A minibinder against Staphylococcus accessory Sec protein Asp3

Target sequence: MQTKYAMPILWRNTNKETYQHGSRIQFHSNGTYFENQLMPSGLQIHLWTMTTQFDQDGCTPNLPILKRGGHYRLIFEVEAHPVESVYFILTFYRKNDTKIKQLMMNHGPKDFEYPKEAYRYDIRMMNASCHRLTFKRMVLTEVQLNDDIQPTLACYDDMVKQVNHIIQRTRALQNANSF

Starting binder sequence: MRFRLLRTVRLPIRDGNPGWRFDVEVDAFDDEDEDGNPILVVQVMVDIYREGEDEPYQVIYLTFFFPR

Predicted structure:
Amino acid sequence: MQTKYAMPILWRNTNKETYQHGSRIQFHSNGTYFENQLMPSGLQIHLWTMTTQFDQDGCTPNLPILKRGGHYRLIFEVEAHPVESVYFILTFYRKNDTKIKQLMMNHGPKDFEYPKEAYRYDIRMMNASCHRLTFKRMVLTEVQLNDDIQPTLACYDDMVKQVNHIIQRTRALQNANSF
Amino acid sequence: MRFRLLRTVRLPIRDGNPGWRFDVEVDAFDDEDEDGNPILVVQVMVDIYREGEDEPYQVIYLTFFFPR
Repeated sequence: MQTKYAMPILWRNTNKETYQHGSRIQFHSNGTYFENQLMPSGLQIHLWTMTTQFDQDGCTPNLPILKRGGHYRLIFEVEAHPVESVYFILTFYRKNDTKIKQLMMNHGPKDFEYPKEAYRYDIRMMNASCHRLTFKRMVLTEVQLNDDIQPTLACYDDMVKQVNHIIQRTRALQNANSF
Repeated sequence: MRFRLLRTVRLPIRDGNPGWRFDVEVDAFDDEDEDGNPILVVQVMVDIYREGEDEPYQVIYLTFFFPR
């Protein structure tokens, strides 16, 4: 029985970490178009960050939380012109925000371990002479998942109440962003 | 009894905003807070679709922490 869980990551907004100078960015239902013929190589196109309940007021949740010590596969569904003209940097941080390590990745599927000391991570899409691209998604999948974790009955009751609360918050977010 | 990994809770949401559909998936696992105290981490993935489309328009991750 497969217990893997796919977590898609989309690009549906700009933020202060998006390279917008001279850029044309269009958000379509099936992907995000980015074009910039003059962007220097080695600069960041976009940053996805992890958002936690403790400190993330007003931020859009961009990345899922990962299990420390877990093993993951990251798949990139990105078409860049020229071919291979973007790459990605995955950076892991300790609780005090010092870097544990960085992983440079291109368009192929890549496996990694979320370090046991990691508190958060980010993913940066980097320019390597890209003229235009279409970003459909990244997909995180946990690999070699063991199903040893089982919540207690008391946790289930609390979780049902919290799931209902989350659904109501989601409706409020949709109403605020609708239209 | 320990935490059980919740694979999927699919809750269709149809109120208030015609033309949009939501799928909700919940996952949970054990972790520790900043002081080393045990916590339950609950992550809610919300897939947002335009009506009639099979690909999500947006995916939102909400994370909640509960003391153990």

The 68-residue binder meets Asp3 mainly through its strands. The site includes a largely nonpolar patch around target M7, P8, P64 and I65, the basic target residues K67, R68 and K95, and a helical stretch that carries target M159, Q162 and I166. All structures and binding outcomes described here come from computation, and none from measurement.

Each design makes one change to the reference, which is the best design so far and is initially the starting binder.

Changing Q to F at position 43 is predicted to be neutral. On strand 3, binder Q43 rests against target P64 and I65 and hydrogen bonds to the I65 backbone. Phenylalanine cannot make that bond, but it contacts target M7 and I65, and the binder moves so that its L11 meets target V163. The new nonpolar contacts may offset the lost bond. As with any neutral change, the reference stays as it is.

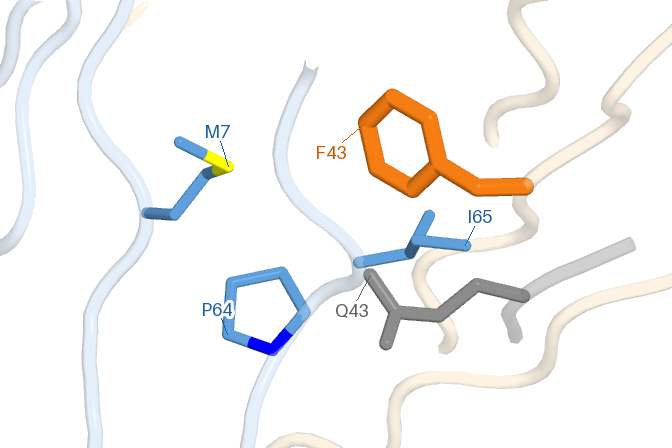
Q to F at position 43, with the old side chain in gray, the new one in orange and target M7, P64 and I65 in blue. These views use one predicted model apiece and draw its polar contacts as dashes; some don't hold up in repeat predictions, and the text doesn't count them.

R to F at position 4 is expected to leave affinity about the same. The arginine on strand 1 has no stable partner, whereas the ring lies against target P151. The repositioned binder also reaches target Y156, V160 and R171, yet these additions bring no clear advantage.

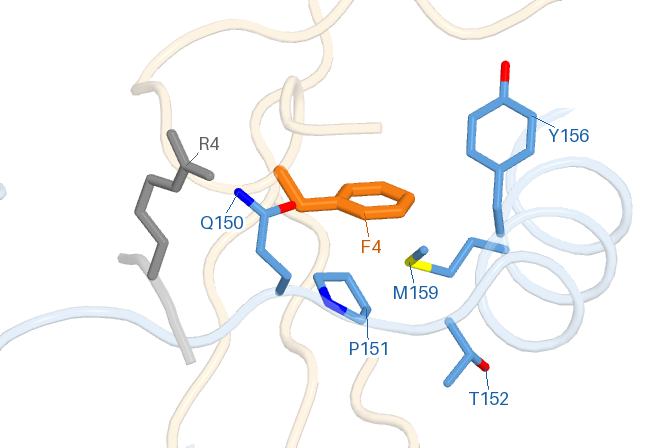
R to F at position 4, overlaid near target P151, Y156 and M159.

N to E at position 17 is predicted to have little effect on binding. This loop residue gives up its hydrogen bond to target N175, and binder E34 loses its backbone bond to target K95. Meanwhile binder V24 meets target V163, and binder R2 approaches the similarly charged target K67. Neither lost bond appears essential.

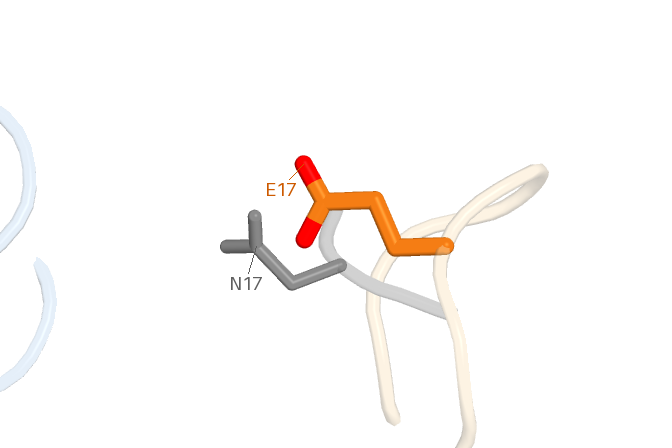
N to E at position 17, with no target residue near enough to draw.

The design with L to Y at position 6 is predicted to bind much like the reference. Neither side chain holds a contact with the target from this strand 1 position, and the separation of binder F64 from target I166 has no evident cost.

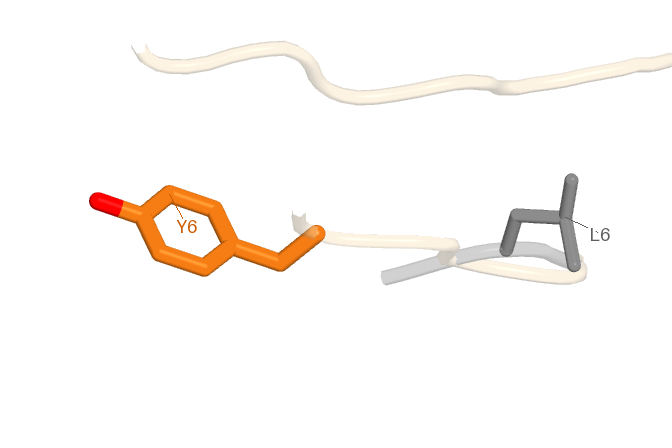
L to Y at position 6, with no target residue in view.

For R to L at position 4, the prediction is neutral. The binder sits differently, but leucine, like arginine, finds no lasting partner. Together with the phenylalanine design, this suggests that the reference does not need a positive charge here.

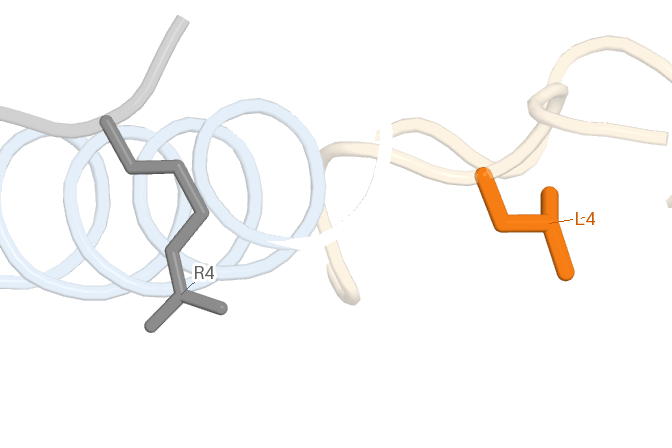
R to L at position 4, with the old binder overlaid on the new.

Changing F to V at position 65 is expected to leave affinity essentially unchanged. The ring on strand 4 lies against target I65, a contact the smaller valine does not keep. The bond from binder E34 to target K95 also goes, but binder L11 and N17 meet target V163 and R171, respectively, which may compensate.

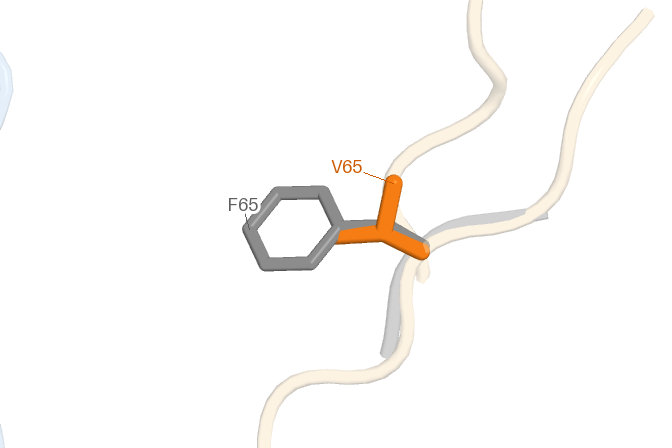
F to V at position 65, with no target residue close enough to show.

L to E at position 5 is predicted to be neutral. Neither residue engages the target consistently from strand 1, which may be why the charge is tolerated. As the binder resettles, its I60 meets target T60.

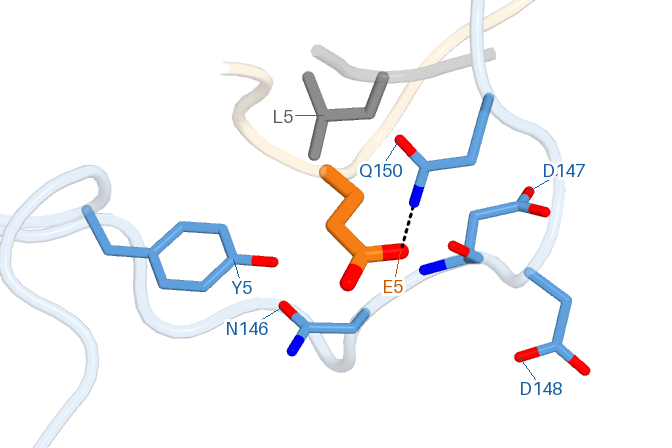
L to E at position 5, overlaid near target Y5, D147 and D148.

F to E at position 29 is predicted to weaken binding greatly, and the change is dropped. On strand 2, binder F29 sits against target I65 and K67. The variant cannot be placed reliably on the target, so its contacts are unknown. Although glutamate could in principle pair with lysine, this spot probably needs a nonpolar face to cover the isoleucine and the hydrocarbon part of the lysine.

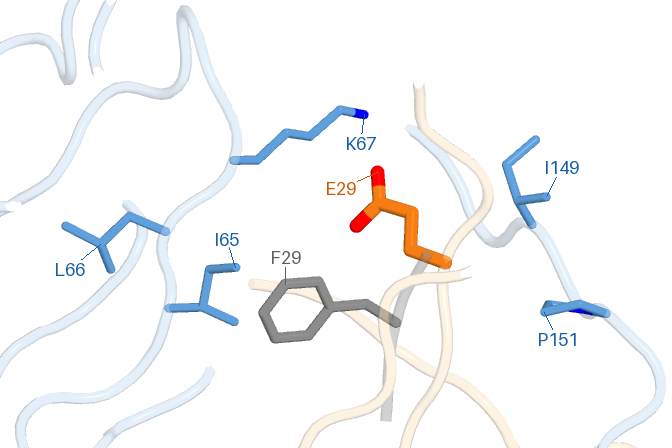
F to E at position 29, with target I65, L66, K67, I149 and P151.

With F to L at position 66, predicted binding stays about level. The phenylalanine on strand 4 contacts target Q162, while leucine only grazes target M159. Binder E32 gains a backbone hydrogen bond to target R68 and binder Y57 leans on target R12, as binder E34 loses its bond to target K95. These exchanges seem to balance.

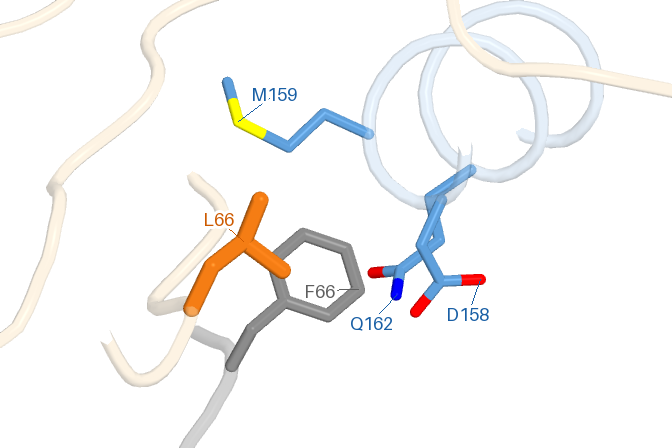
F to L at position 66, beside target D158, M159 and Q162.

E to L at position 34 is expected neither to enhance nor to reduce affinity. In this loop, leucine keeps both the packing and the backbone hydrogen bond with target K95 and adds contact with target Y119, so the negative charge appears dispensable. Elsewhere, binder R4 forms a salt bridge with target E142 but also nears the positive target K4 and K67.

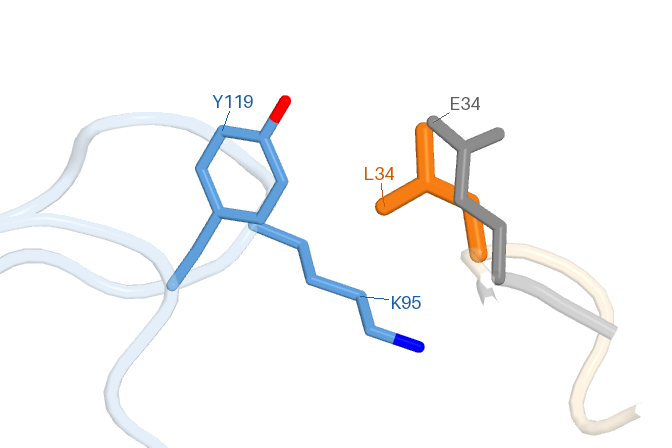
E to L at position 34, beside target K95 and Y119.

V to A at position 44 is predicted to be beneficial, and this design becomes the reference. The valine on strand 3 has no persistent target contact, and alanine only brushes target V163. The binder adjusts its position, bringing its Y57 against target R12. A smaller side chain may let the sheet settle better against the target helix, though the contacts alone do not explain the gain.

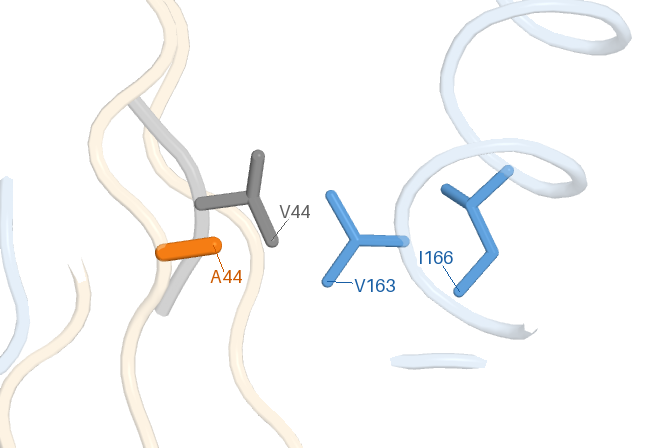
V to A at position 44, near target V163 and I166.

R to L at position 2 is predicted to be neutral relative to the new reference. There, this loop arginine contacts target Y5 and forms a salt bridge with target E142, but lies near the positive target K67. Leucine loses all of these, while binder F65 picks up target T52. Removing an attraction and a repulsion together may leave little net effect.

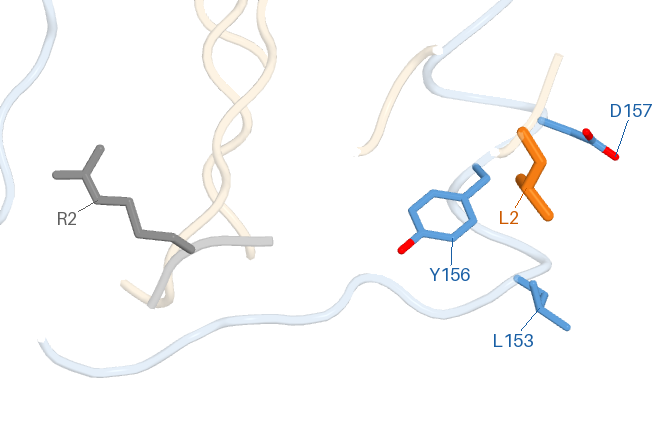
R to L at position 2, overlaid near target L153, Y156 and D157.

Changing E to W at position 32 is expected to reduce affinity sharply, so the reference stands. The glutamate on strand 2 makes only a glancing contact with target R68, and the variant yields no dependable bound structure. Losing a negative charge near that arginine or adding a bulky ring could be responsible, but so light a contact does not account for the size of the effect.

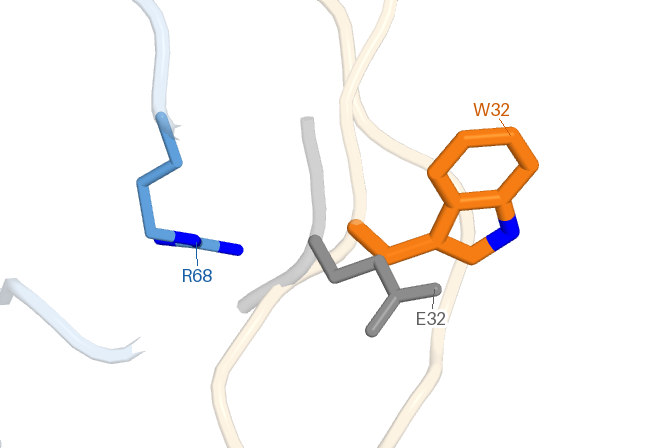
E to W at position 32, laid onto the reference complex near target R68.

T to P at position 63 is predicted to strengthen binding, and it joins A44 in the reference. The threonine on strand 4 contacts target I65. Proline keeps that contact and adds target T51, while the binder moves and its V41 leaves target I65. Proline often disrupts strands because it lacks a backbone NH, but here its ring may supply useful packing or fix a suitable local shape.

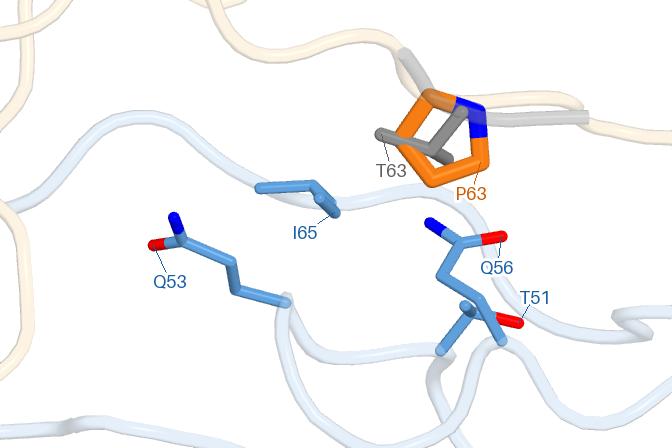
T to P at position 63, among target T51, Q53, Q56 and I65.

E to W at position 25 is expected to enhance affinity, and it is carried forward with A44 and P63. In the reference being replaced, this strand 2 glutamate has no stable partner. Tryptophan lies along target Q2, T3 and K4, and binder M1 gains contacts with target M7, L66 and K67, although binder P63 parts from target I65. The broad indole ring plausibly gives the target's N-terminal segment a surface to rest on.

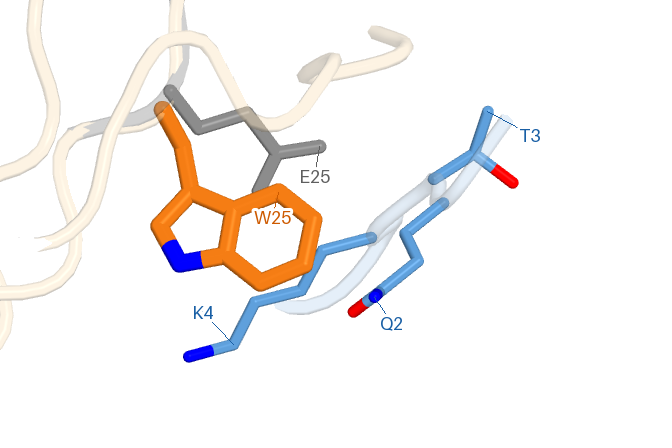
E to W at position 25, beside target Q2, T3 and K4.

For R to Q at position 14, no appreciable change in binding is predicted, and arginine is retained. This loop arginine only skims target R171, Q174 and N175, so little seems to be lost when glutamine keeps none of those contacts. Binder D30 meets target I149 and binder Y61 engages target N62, without a clear benefit.

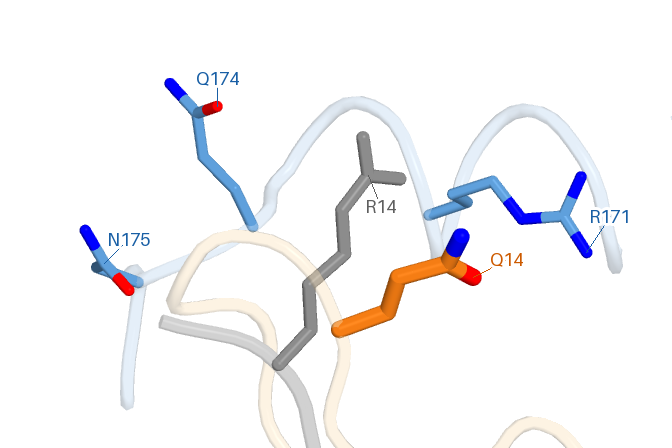
R to Q at position 14, near target R171, Q174 and N175.

M to W at position 45 is predicted to be strongly deleterious and is not kept. From strand 3, binder M45 fits against target K4, M7 and P8. With tryptophan, the binder's placement becomes uncertain. A flexible methionine can probably adapt to a space that the larger, rigid ring cannot enter.

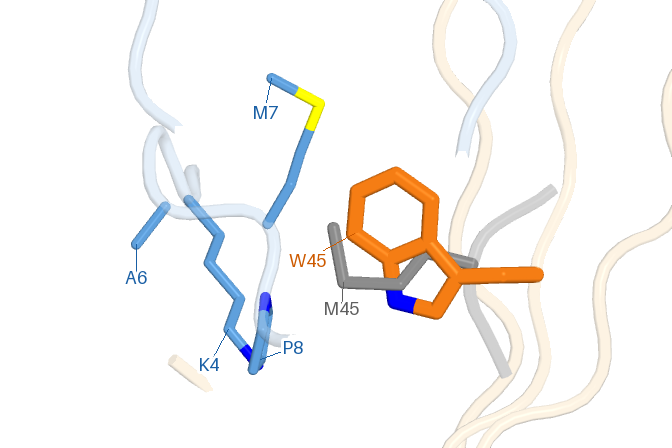
M to W at position 45, laid onto the reference complex near target K4, A6, M7 and P8.

The best design combines V to A at position 44, T to P at position 63 and E to W at position 25. Its interface is modelled with confidence, and it is predicted to bind far more strongly than the starting binder.

Final binder sequence: MRFRLLRTVRLPIRDGNPGWRFDVWVDAFDDEDEDGNPILVVQAMVDIYREGEDEPYQVIYLPFFFPR

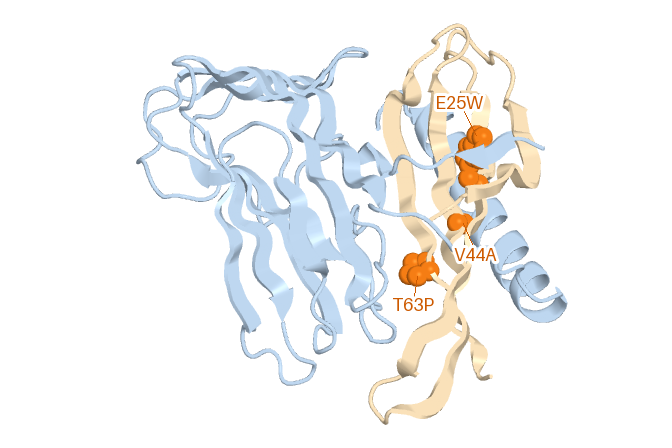
The whole final complex, with the target in pale blue, the binder in pale orange and binder W25, A44 and P63 as orange spheres.

The predictions favor a binder whose strands cover a broad, mostly nonpolar surface of Asp3. Binder F29 lies on target I65 to K67, binder M45 and Y61 cover target M7 and P8, and binder F22, L62 and F64 line the helical stretch. In the final model, binder F3 and L5 also pair backbone to backbone with target K4 and Q2. Binder D31, D47 and E55 form salt bridges with target R68, K4 and R137, respectively, though no design tests these individually.

The preferred side chains are a large aromatic at binder position 25, a nonpolar ring at 29, a small residue at 44, a flexible hydrophobic one at 45 and proline at 63. The predictions argue against glutamate at 29 and against tryptophan at 32 or 45, so the value of bulk depends on where it goes. Binder positions 2, 4, 5, 6, 14, 17, 34, 43, 65 and 66 tolerate the changes tried, and extra contacts arising from those changes are not enough to improve predicted binding.